Reshaping a minibinder against ribosomal protein S12

A histidine, whose ring can both pack against a neighbor and form hydrogen bonds, stands on a helix of our target, the 40S ribosomal protein S12 from Piroplasmida. The site around it mixes leucines and alanines with charged side chains, and a 65-residue helical minibinder faces it with its first two helices.

The target: MAEDGSPEVINYMDEDEHVTDLSTAIQKVLLFSLSHGGLVRGLHEVAKALDSKTAQVCFLSKGCSEPAYVKLVQALCKEHSIPLIETDVDSKTLGQWSGLCKYDIEGKPRKIVGATSVAVKDFGEESEALVFLQKHISKLKK

The starting binder: DYERMYARNIRTLLNEGIMARDIVRLMKRIIREAGYEAYEMYAMILRKYSKEDPRFLRLLEVLMQ

A model of the two together, with the target as the first chain:
């Protein structure tokens, strides 16, 4: 009798880290930064992080209705050579991905605070999502 | 010193041709998000740096409305 204990234990774990689109990359980068304590949220705190050059990247929701804030973020990122990613993700979703959401005891969102922009000061460890994001940033600089 | 930083950002918006009322609308939105202390901070910045750029006085007048 031949042994046949070939377990299929690892064939799906790495696929949870495969990133094939920008929105997924943003979500995972925000999640990792948030859990590492390197995520900056709020109009005031984001502007401060950009101007002090402590931000590595900034995300801006295209759902923002305030043109002056868009111009401020664009100008700050340009001045300090900080990559700016203007995303189709709306501010409600960006806020949720950034931890600006209260959950009830069942794990469902109870209150979501929108985020017009978020900045990453510290990515933590390198990840597939970060690699994907950096490749995307490189293509934008043309 | 974030005061100088914000004064610089406001001047950038003015130089980009953003209208005073739009800059103030943004400040009020930031104030609502950050709370009462942000209002006093921006008012102080506008007063302090108006010596260097008198356009800040117009912003202050609009903010105080």
């Amino acid at each position: 009798m031949a042994e046949d204990g070939s377990p299929e234990v690892i064939n799906y774990m790495d696929e949870d880290e495969h990133v094939t689109d920008l929105s997924t990359a943003i979500q995972k980068v925000l999640l990792f930064s948030l859990s590492h304590g390197g995520l900056v949220r709020g109009l005031h705190e984001v502007a401060k992080a950009l101007d002090s050059k402590t931000a590595q990247v900034c995300f801006l929701s295209k759902g923002c209705s305030e043109p002056a804030y868009v111009k401020l973020v664009q100008a700050l990122c340009k001045e300090h050579s900080i990559p700016l990613i203007e995303t189709d993700v709306d501010s409600k979703t960006l806020g949720q991905w950034s931890g600006l959401c209260k959950y009830d005891i069942e794990g469902k969102p109870r209150k979501i605070v929108g985020a017009t922009s978020v900045a990453v000061k510290d990515f933590g460890e390198e990840s597939e999502a970060l690699v994907f994001l950096q490749k995307h940033i490189s293509k934008l600089k043309k | 010193d974030y005061e100088r930083m914000y004064a610089r950002n406001i001047r950038t918006l003015l130089n980009e041709g953003i209208m005073a009322r739009d800059i103030v609308r943004l400040m009020k939105r930031i104030i609502r998000e950050a709370g009462y202390e942000a209002y006093e901070m921006y008012a102080m910045i506008l007063r302090k740096y108006s010596k260097e750029d008198p356009r800040f006085l117009r912003l202050l007048e609009v903010l105080m409305q």

Every structure and every change in binding here is a computer prediction, not a laboratory measurement. Edits always refer to the binder, and each mutant is made from the incumbent, the best design so far.

What happens with M5H and R8K in the first helix? The binder's Met5 lies against the target's Lys48, Asp51 and Ser52, while its Arg8 forms a salt bridge with that same aspartate.

Result: The mutant underperforms the starting design in silico and has no reliable docked position. Lysine keeps the charge, so the cost may lie in losing arginine's reach or methionine's flexible, oily chain.

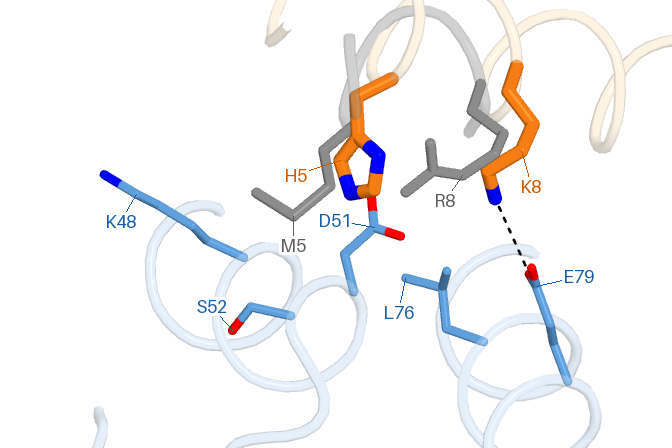
M5H and R8K near target Lys48, Asp51 and Ser52, with old side chains gray, new ones orange and target residues blue. These views use one predicted model apiece and draw its polar contacts as dashes; only those that persist from model to model count as bonds in the text.

How about I18N with E33Q? The binder's Ile18, in a loop, touches target Lys71. Its Glu33, in the second helix, meets target Gly42 and Leu43 and hydrogen-bonds to the leucine's backbone.

Result: This pair underperforms badly in silico, and its placement is uncertain. Asparagine may give up nonpolar contact with the lysine's stem, and neutral glutamine may hold the backbone less well than a carboxylate.

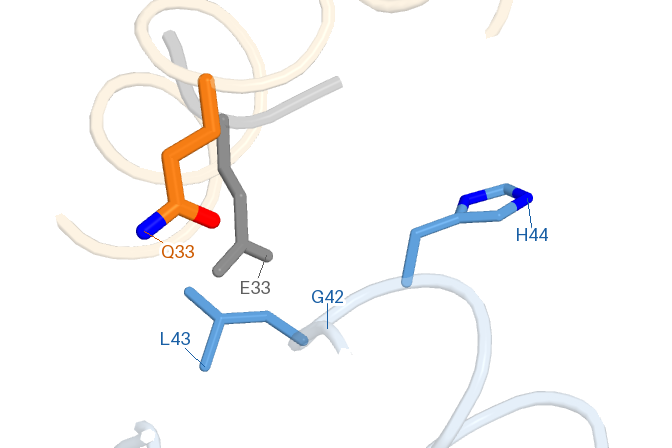
E33Q, laid onto the earlier design's pose, beside target Gly42, Leu43 and His44.

What do M5E, N9M and E33V do together? They replace the methionine beside target Asp51, the asparagine resting on target Leu72, and the glutamate at target Leu43.

Result: In silico the mutant underperforms, with no dependable complex to inspect. An acid near target Asp51 could be repelled, and valine's side chain cannot hydrogen-bond. The effect of N9M cannot be separated from these.

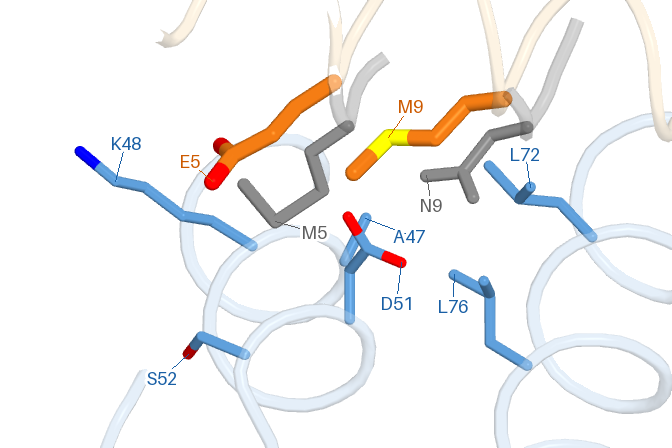
N9M and M5E with target Lys48, Asp51, Leu72 and Leu76.

Suppose we make L13E, I30K and E33K? Binder Leu13 touches target Lys71 and Leu72, binder Ile30 touches target Leu43 and His44, and binder Glu33 holds the nearby backbone.

Result: It underperforms by a wide margin in silico, so the start remains the incumbent. The new contacts are unclear, but charging two nonpolar packing positions and reversing a third residue's charge are all plausible costs.

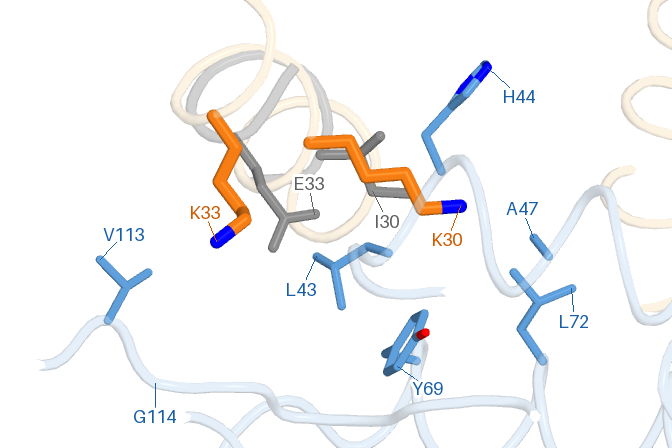
E33K and I30K, superimposed on the earlier pose, near target Leu43, His44 and Tyr69.

What would you expect from N9L, T12V and K48R? Binder Asn9 rests on target Leu72, binder Thr12 just grazes target Ala75, and the binder's own Lys48, in its third helix, has no consistent partner on the target.

Result: The mutant greatly outperforms the start in silico and becomes the incumbent, carrying all three edits forward. The new Leu9 reaches target Leu72 and Leu76, and Val12 joins it on Leu72. Elsewhere, binder Tyr2 and Met5 pick up target His44 and binder Glu16 meets target Ala75, while binder Ile30 leaves target Leu43. Two polar side chains have become nonpolar ones of similar size, which probably suits the target's leucines, though no edit is tested alone.

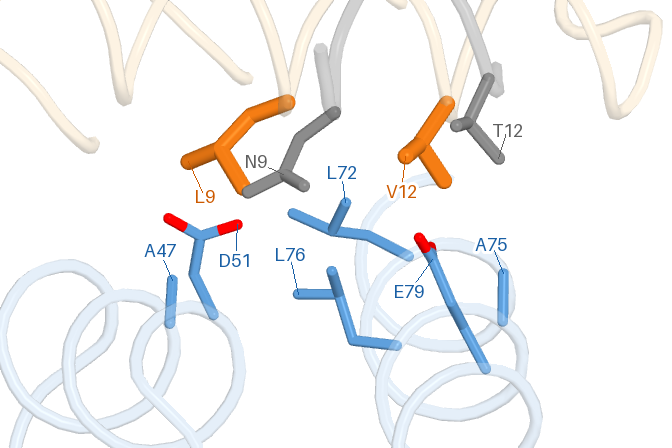
N9L and T12V facing target Leu72, Ala75 and Leu76.

Where do Y6H, D22P and L26F take us? Binder Tyr6 packs against and hydrogen-bonds to target His44. In the binder's second helix, Asp22 brushes target Ala68, and Leu26 sits on target Ala68 and Tyr69.

Result: The trio falls far short, underperforming the new incumbent in silico without a trustworthy arrangement. Histidine may not reach as tyrosine does, proline may disturb the helix, and phenylalanine may crowd its neighbors.

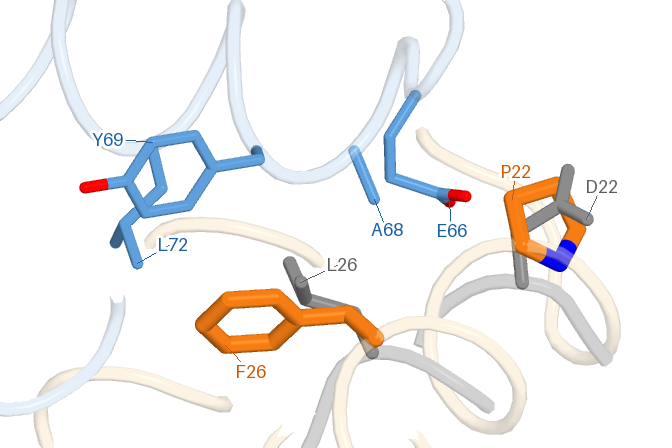
L26F and D22P near target Glu66, Ala68 and Tyr69.

What about I45V and L59V? These residues belong to the binder's third and fourth helices, and neither keeps in touch with the target.

Result: The mutant underperforms in silico. The valines also stay off the target, and binder Met5 loses target His44. The contacts do not really explain this; smaller side chains might loosen the binder's own packing.

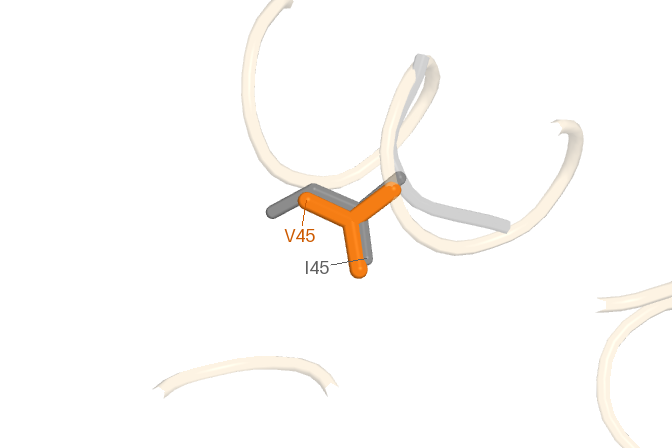
I45V, with no target residue near enough to be drawn.

How does the design respond to R8H, E16F and I30Q? Binder Arg8 pairs with target Asp51, binder Glu16 leans on target Ala75, and binder Ile30 lies against target His44.

Result: It underperforms heavily in silico, and where it docks is unresolved. A mostly neutral histidine probably forfeits the salt bridge, while glutamine may offer the target's ring a poorer packing surface.

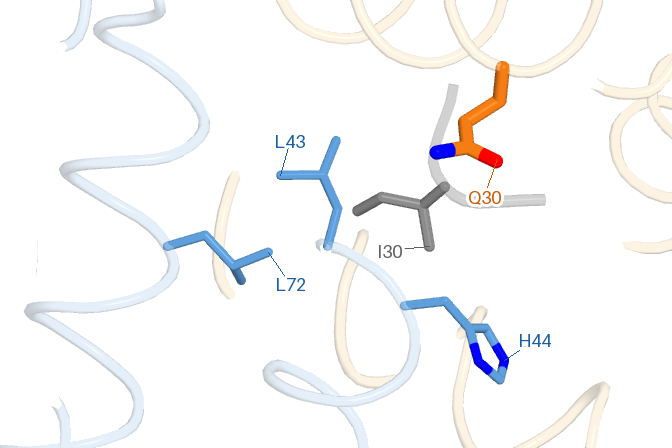
I30Q, placed on the earlier pose, with target Leu43, His44 and Leu72.

And if the edits are L9F, I18M and I30V? Binder Leu9 covers target Leu72 and Leu76, binder Ile18 now touches target Ala68 and Lys71, and binder Ile30 meets target His44.

Result: This mutant underperforms in silico. It keeps those contacts, and the phenylalanine adds target Ala47 and Asp51 while the new methionine adds target Pro67; binder Met5 slips off target His44. Touching more residues need not mean fitting better, and the ring may be too bulky here.

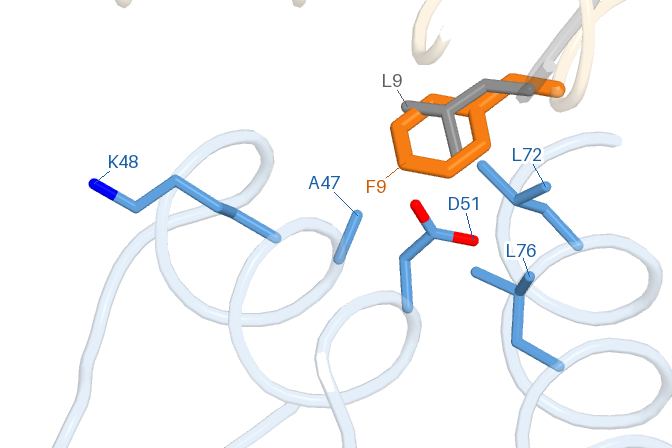
L9F among target Ala47, Asp51, Leu72 and Leu76.

What follows from M5F, R8N and A34I? Binder Met5 spans target His44, Lys48 and Asp51, binder Arg8 bridges to that aspartate, and binder Ala34 sits against the histidine.

Result: In silico, it underperforms by a long way. The phenylalanine adds target Ala47, the isoleucine stays on His44, and the asparagine trades the salt bridge for a hydrogen bond. Binder Leu9 and Arg29 gain packing, but binder Tyr2 loses its packing with target His44 and Lys48. Lost charge pairing and added bulk could both contribute.

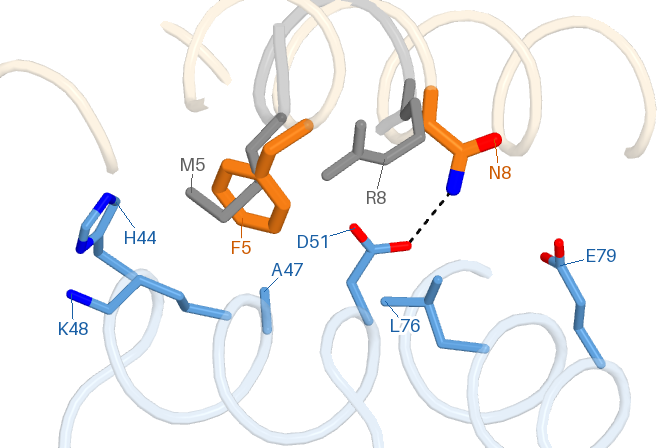
M5F and R8N beside target His44, Ala47, Lys48 and Asp51.

How do Y2R and L26K fare? Binder Tyr2 touches target His44 and Lys48, hydrogen-bonding to the latter, and binder Leu26 covers target Ala68 and Tyr69.

Result: They underperform severely in silico, leaving no credible binding geometry. Arginine may be repelled by target Lys48, and the new lysine brings a charge to a spot that seems to prefer leucine.

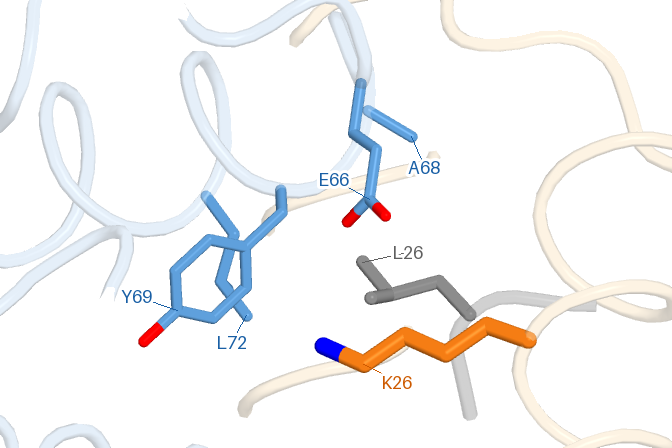
L26K near target Glu66, Ala68 and Tyr69.

What is your guess for M5E, Y6L and L26W? The binder's Met5 and Tyr6 both touch target His44, the methionine also reaching Lys48 and Asp51, while its Leu26 rests on target Ala68 and Tyr69.

Result: The mutant strongly underperforms in silico and cannot be placed with confidence. Possible causes are an acid beside target Asp51, a lost hydrogen bond to His44, and an oversized tryptophan.

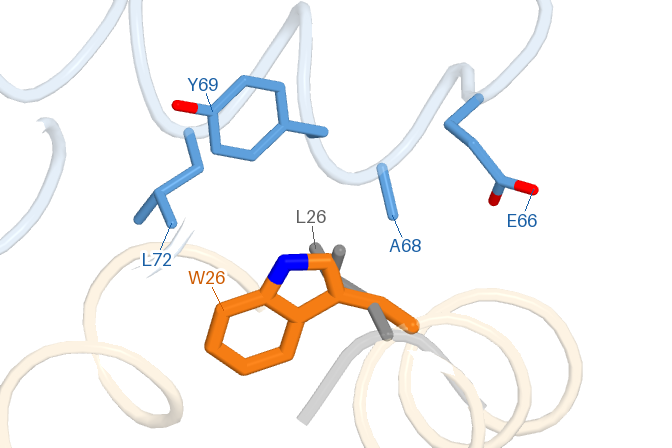
L26W with target Ala68, Tyr69 and Leu72.

What if the second helix takes L26K, R29H and A34L? Binder Leu26 lies on target Ala68 and Tyr69, binder Arg29 touches target Leu43 and forms a salt bridge with Glu66, and binder Ala34 abuts target His44.

Result: It underperforms sharply in silico, with contacts too uncertain to read. Histidine is unlikely to preserve the salt bridge, lysine charges a packing position, and leucine may need more room than alanine's place allows.

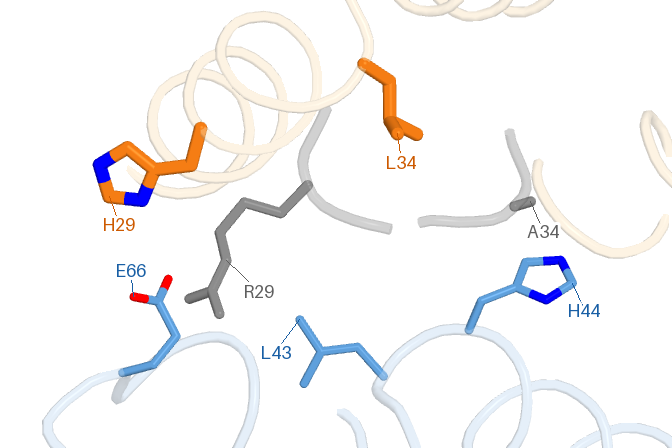
A34L and R29H, overlaid on the earlier pose, beside target Leu43, His44 and Glu66.

Which way do Y6H, E16K and I18E move things? Binder Tyr6 hydrogen-bonds to target His44, binder Glu16 touches target Ala75, and binder Ile18 lies across target Ala68 and Lys71.

Result: The mutant underperforms greatly in silico and finds no convincing position. This echoes the earlier mutants containing Y6H or a polar residue at position 18, suggesting that the tyrosine, the nonpolar loop contact, or both matter.

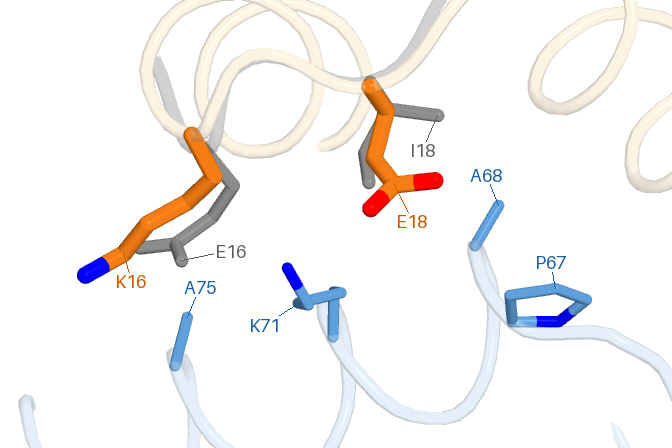
I18E and E16K near target Ala68, Lys71 and Ala75.

What comes of Y2D, L9N and E16M? Binder Tyr2 meets target His44 and Lys48, binder Leu9 spans target Leu72 and Leu76, and binder Glu16 rests on target Ala75.

Result: By a large margin, it underperforms in silico. The aspartate pairs with target Lys48, the new methionine touches target Lys71 and Ala75, and binder Arg25 bridges to target Glu66, while binder Met5 leaves His44. The restored asparagine keeps target Leu72 but loses Leu76, which hints that covering both leucines matters more than the added salt bridges.

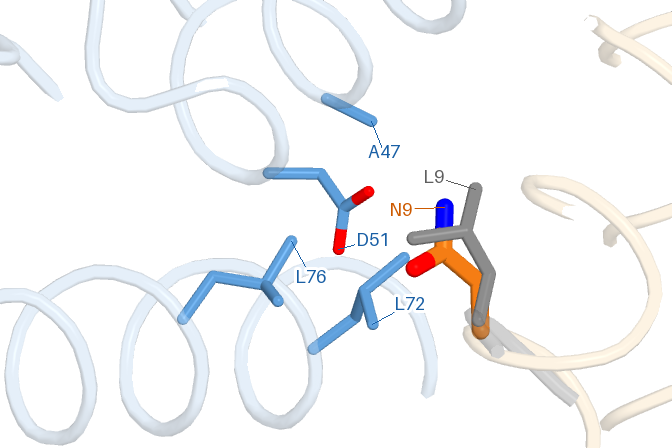
L9N facing target Leu72 and Leu76.

How do Y2E and M19S compare with the incumbent? Binder Tyr2 lies against target His44 and hydrogen-bonds to target Lys48, whereas binder Met19, in the loop, makes no lasting contact.

Result: The mutant outperforms the incumbent in silico and replaces it, keeping both edits. The glutamate forms a salt bridge with target Lys48, and the serine stays off the target. Charge pairing may help, though the aspartate mutant has that bridge too, alongside other edits, and M19S could contribute indirectly. Binder Met5 again loses target His44, so that contact seems dispensable.

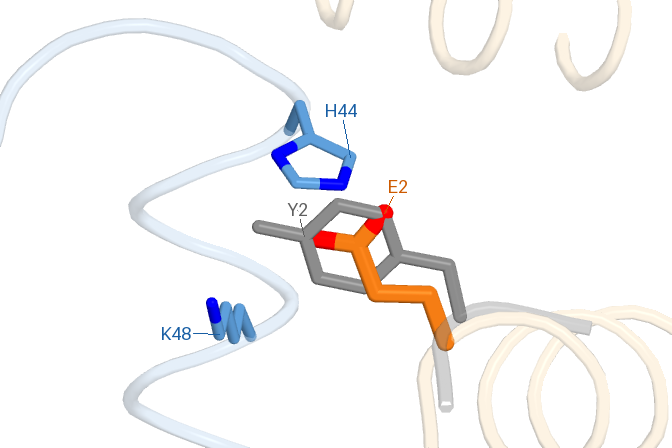
Y2E beside target His44 and Lys48.

What do M5I and L26M bring? Binder Met5 now touches target Lys48 and Asp51, and binder Leu26 still sits on target Ala68 and Tyr69.

Result: The pair underperforms the incumbent in silico, and by a lot. The isoleucine keeps only target Lys48, while the new methionine adds target Leu72. Binder Leu9 gains target Asp51 and binder Arg25 pairs with target Glu66, but binder Glu33 stops packing against His44. Both edits stay nonpolar, so shape is the likely issue.

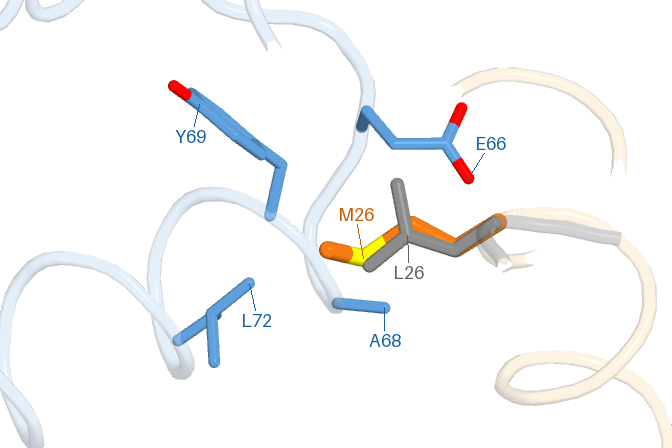
L26M with target Ala68, Tyr69 and Leu72.

The best design overall therefore carries Y2E, N9L, T12V, M19S and K48R. It far outperforms the start in silico, and its interface is predicted with confidence.

Its sequence: DEERMYARLIRVLLNEGISARDIVRLMKRIIREAGYEAYEMYAMILRRYSKEDPRFLRLLEVLMQ

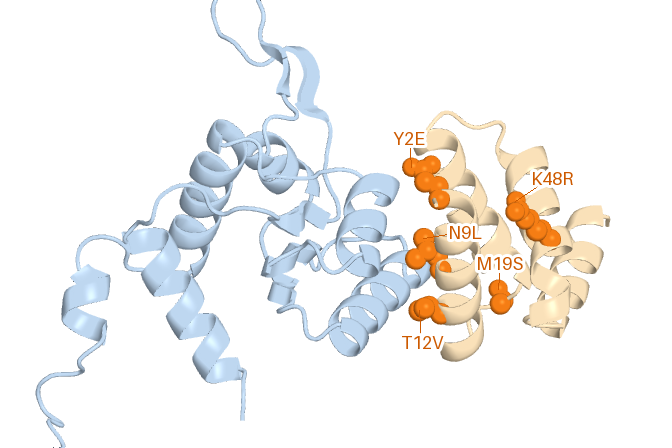
The final complex, with the target pale blue, the binder pale orange and side chains that differ from the start as orange spheres.

So what does this target want from a binder? The predictions favor medium-sized nonpolar side chains over its Leu72 and Leu76, supplied by binder Leu9 with Val12 and Leu13 alongside. Around that patch they favor matched charges: binder Glu2 with target Lys48, binder Arg8 with target Asp51, and binder Arg29 with target Glu66.

At target His44, the favored binder offers Tyr6 for a hydrogen bond, Ile30 and a small Ala34 for packing, and Glu33 to hold the backbone of target Leu43 and His44. It also keeps a flexible Met5 against target Lys48 and Asp51, and nonpolar Ile18 and Leu26 around target Ala68.

The predictions discourage polar residues at the nonpolar packing positions, like charges facing each other, large rings at binder positions 5, 9 and 26, and trimming the helices away from the target. Because every mutant combines edits, these preferences are inferences about predicted binding, best supported at position 9, where the outcome follows leucine both when it arrives and when it leaves.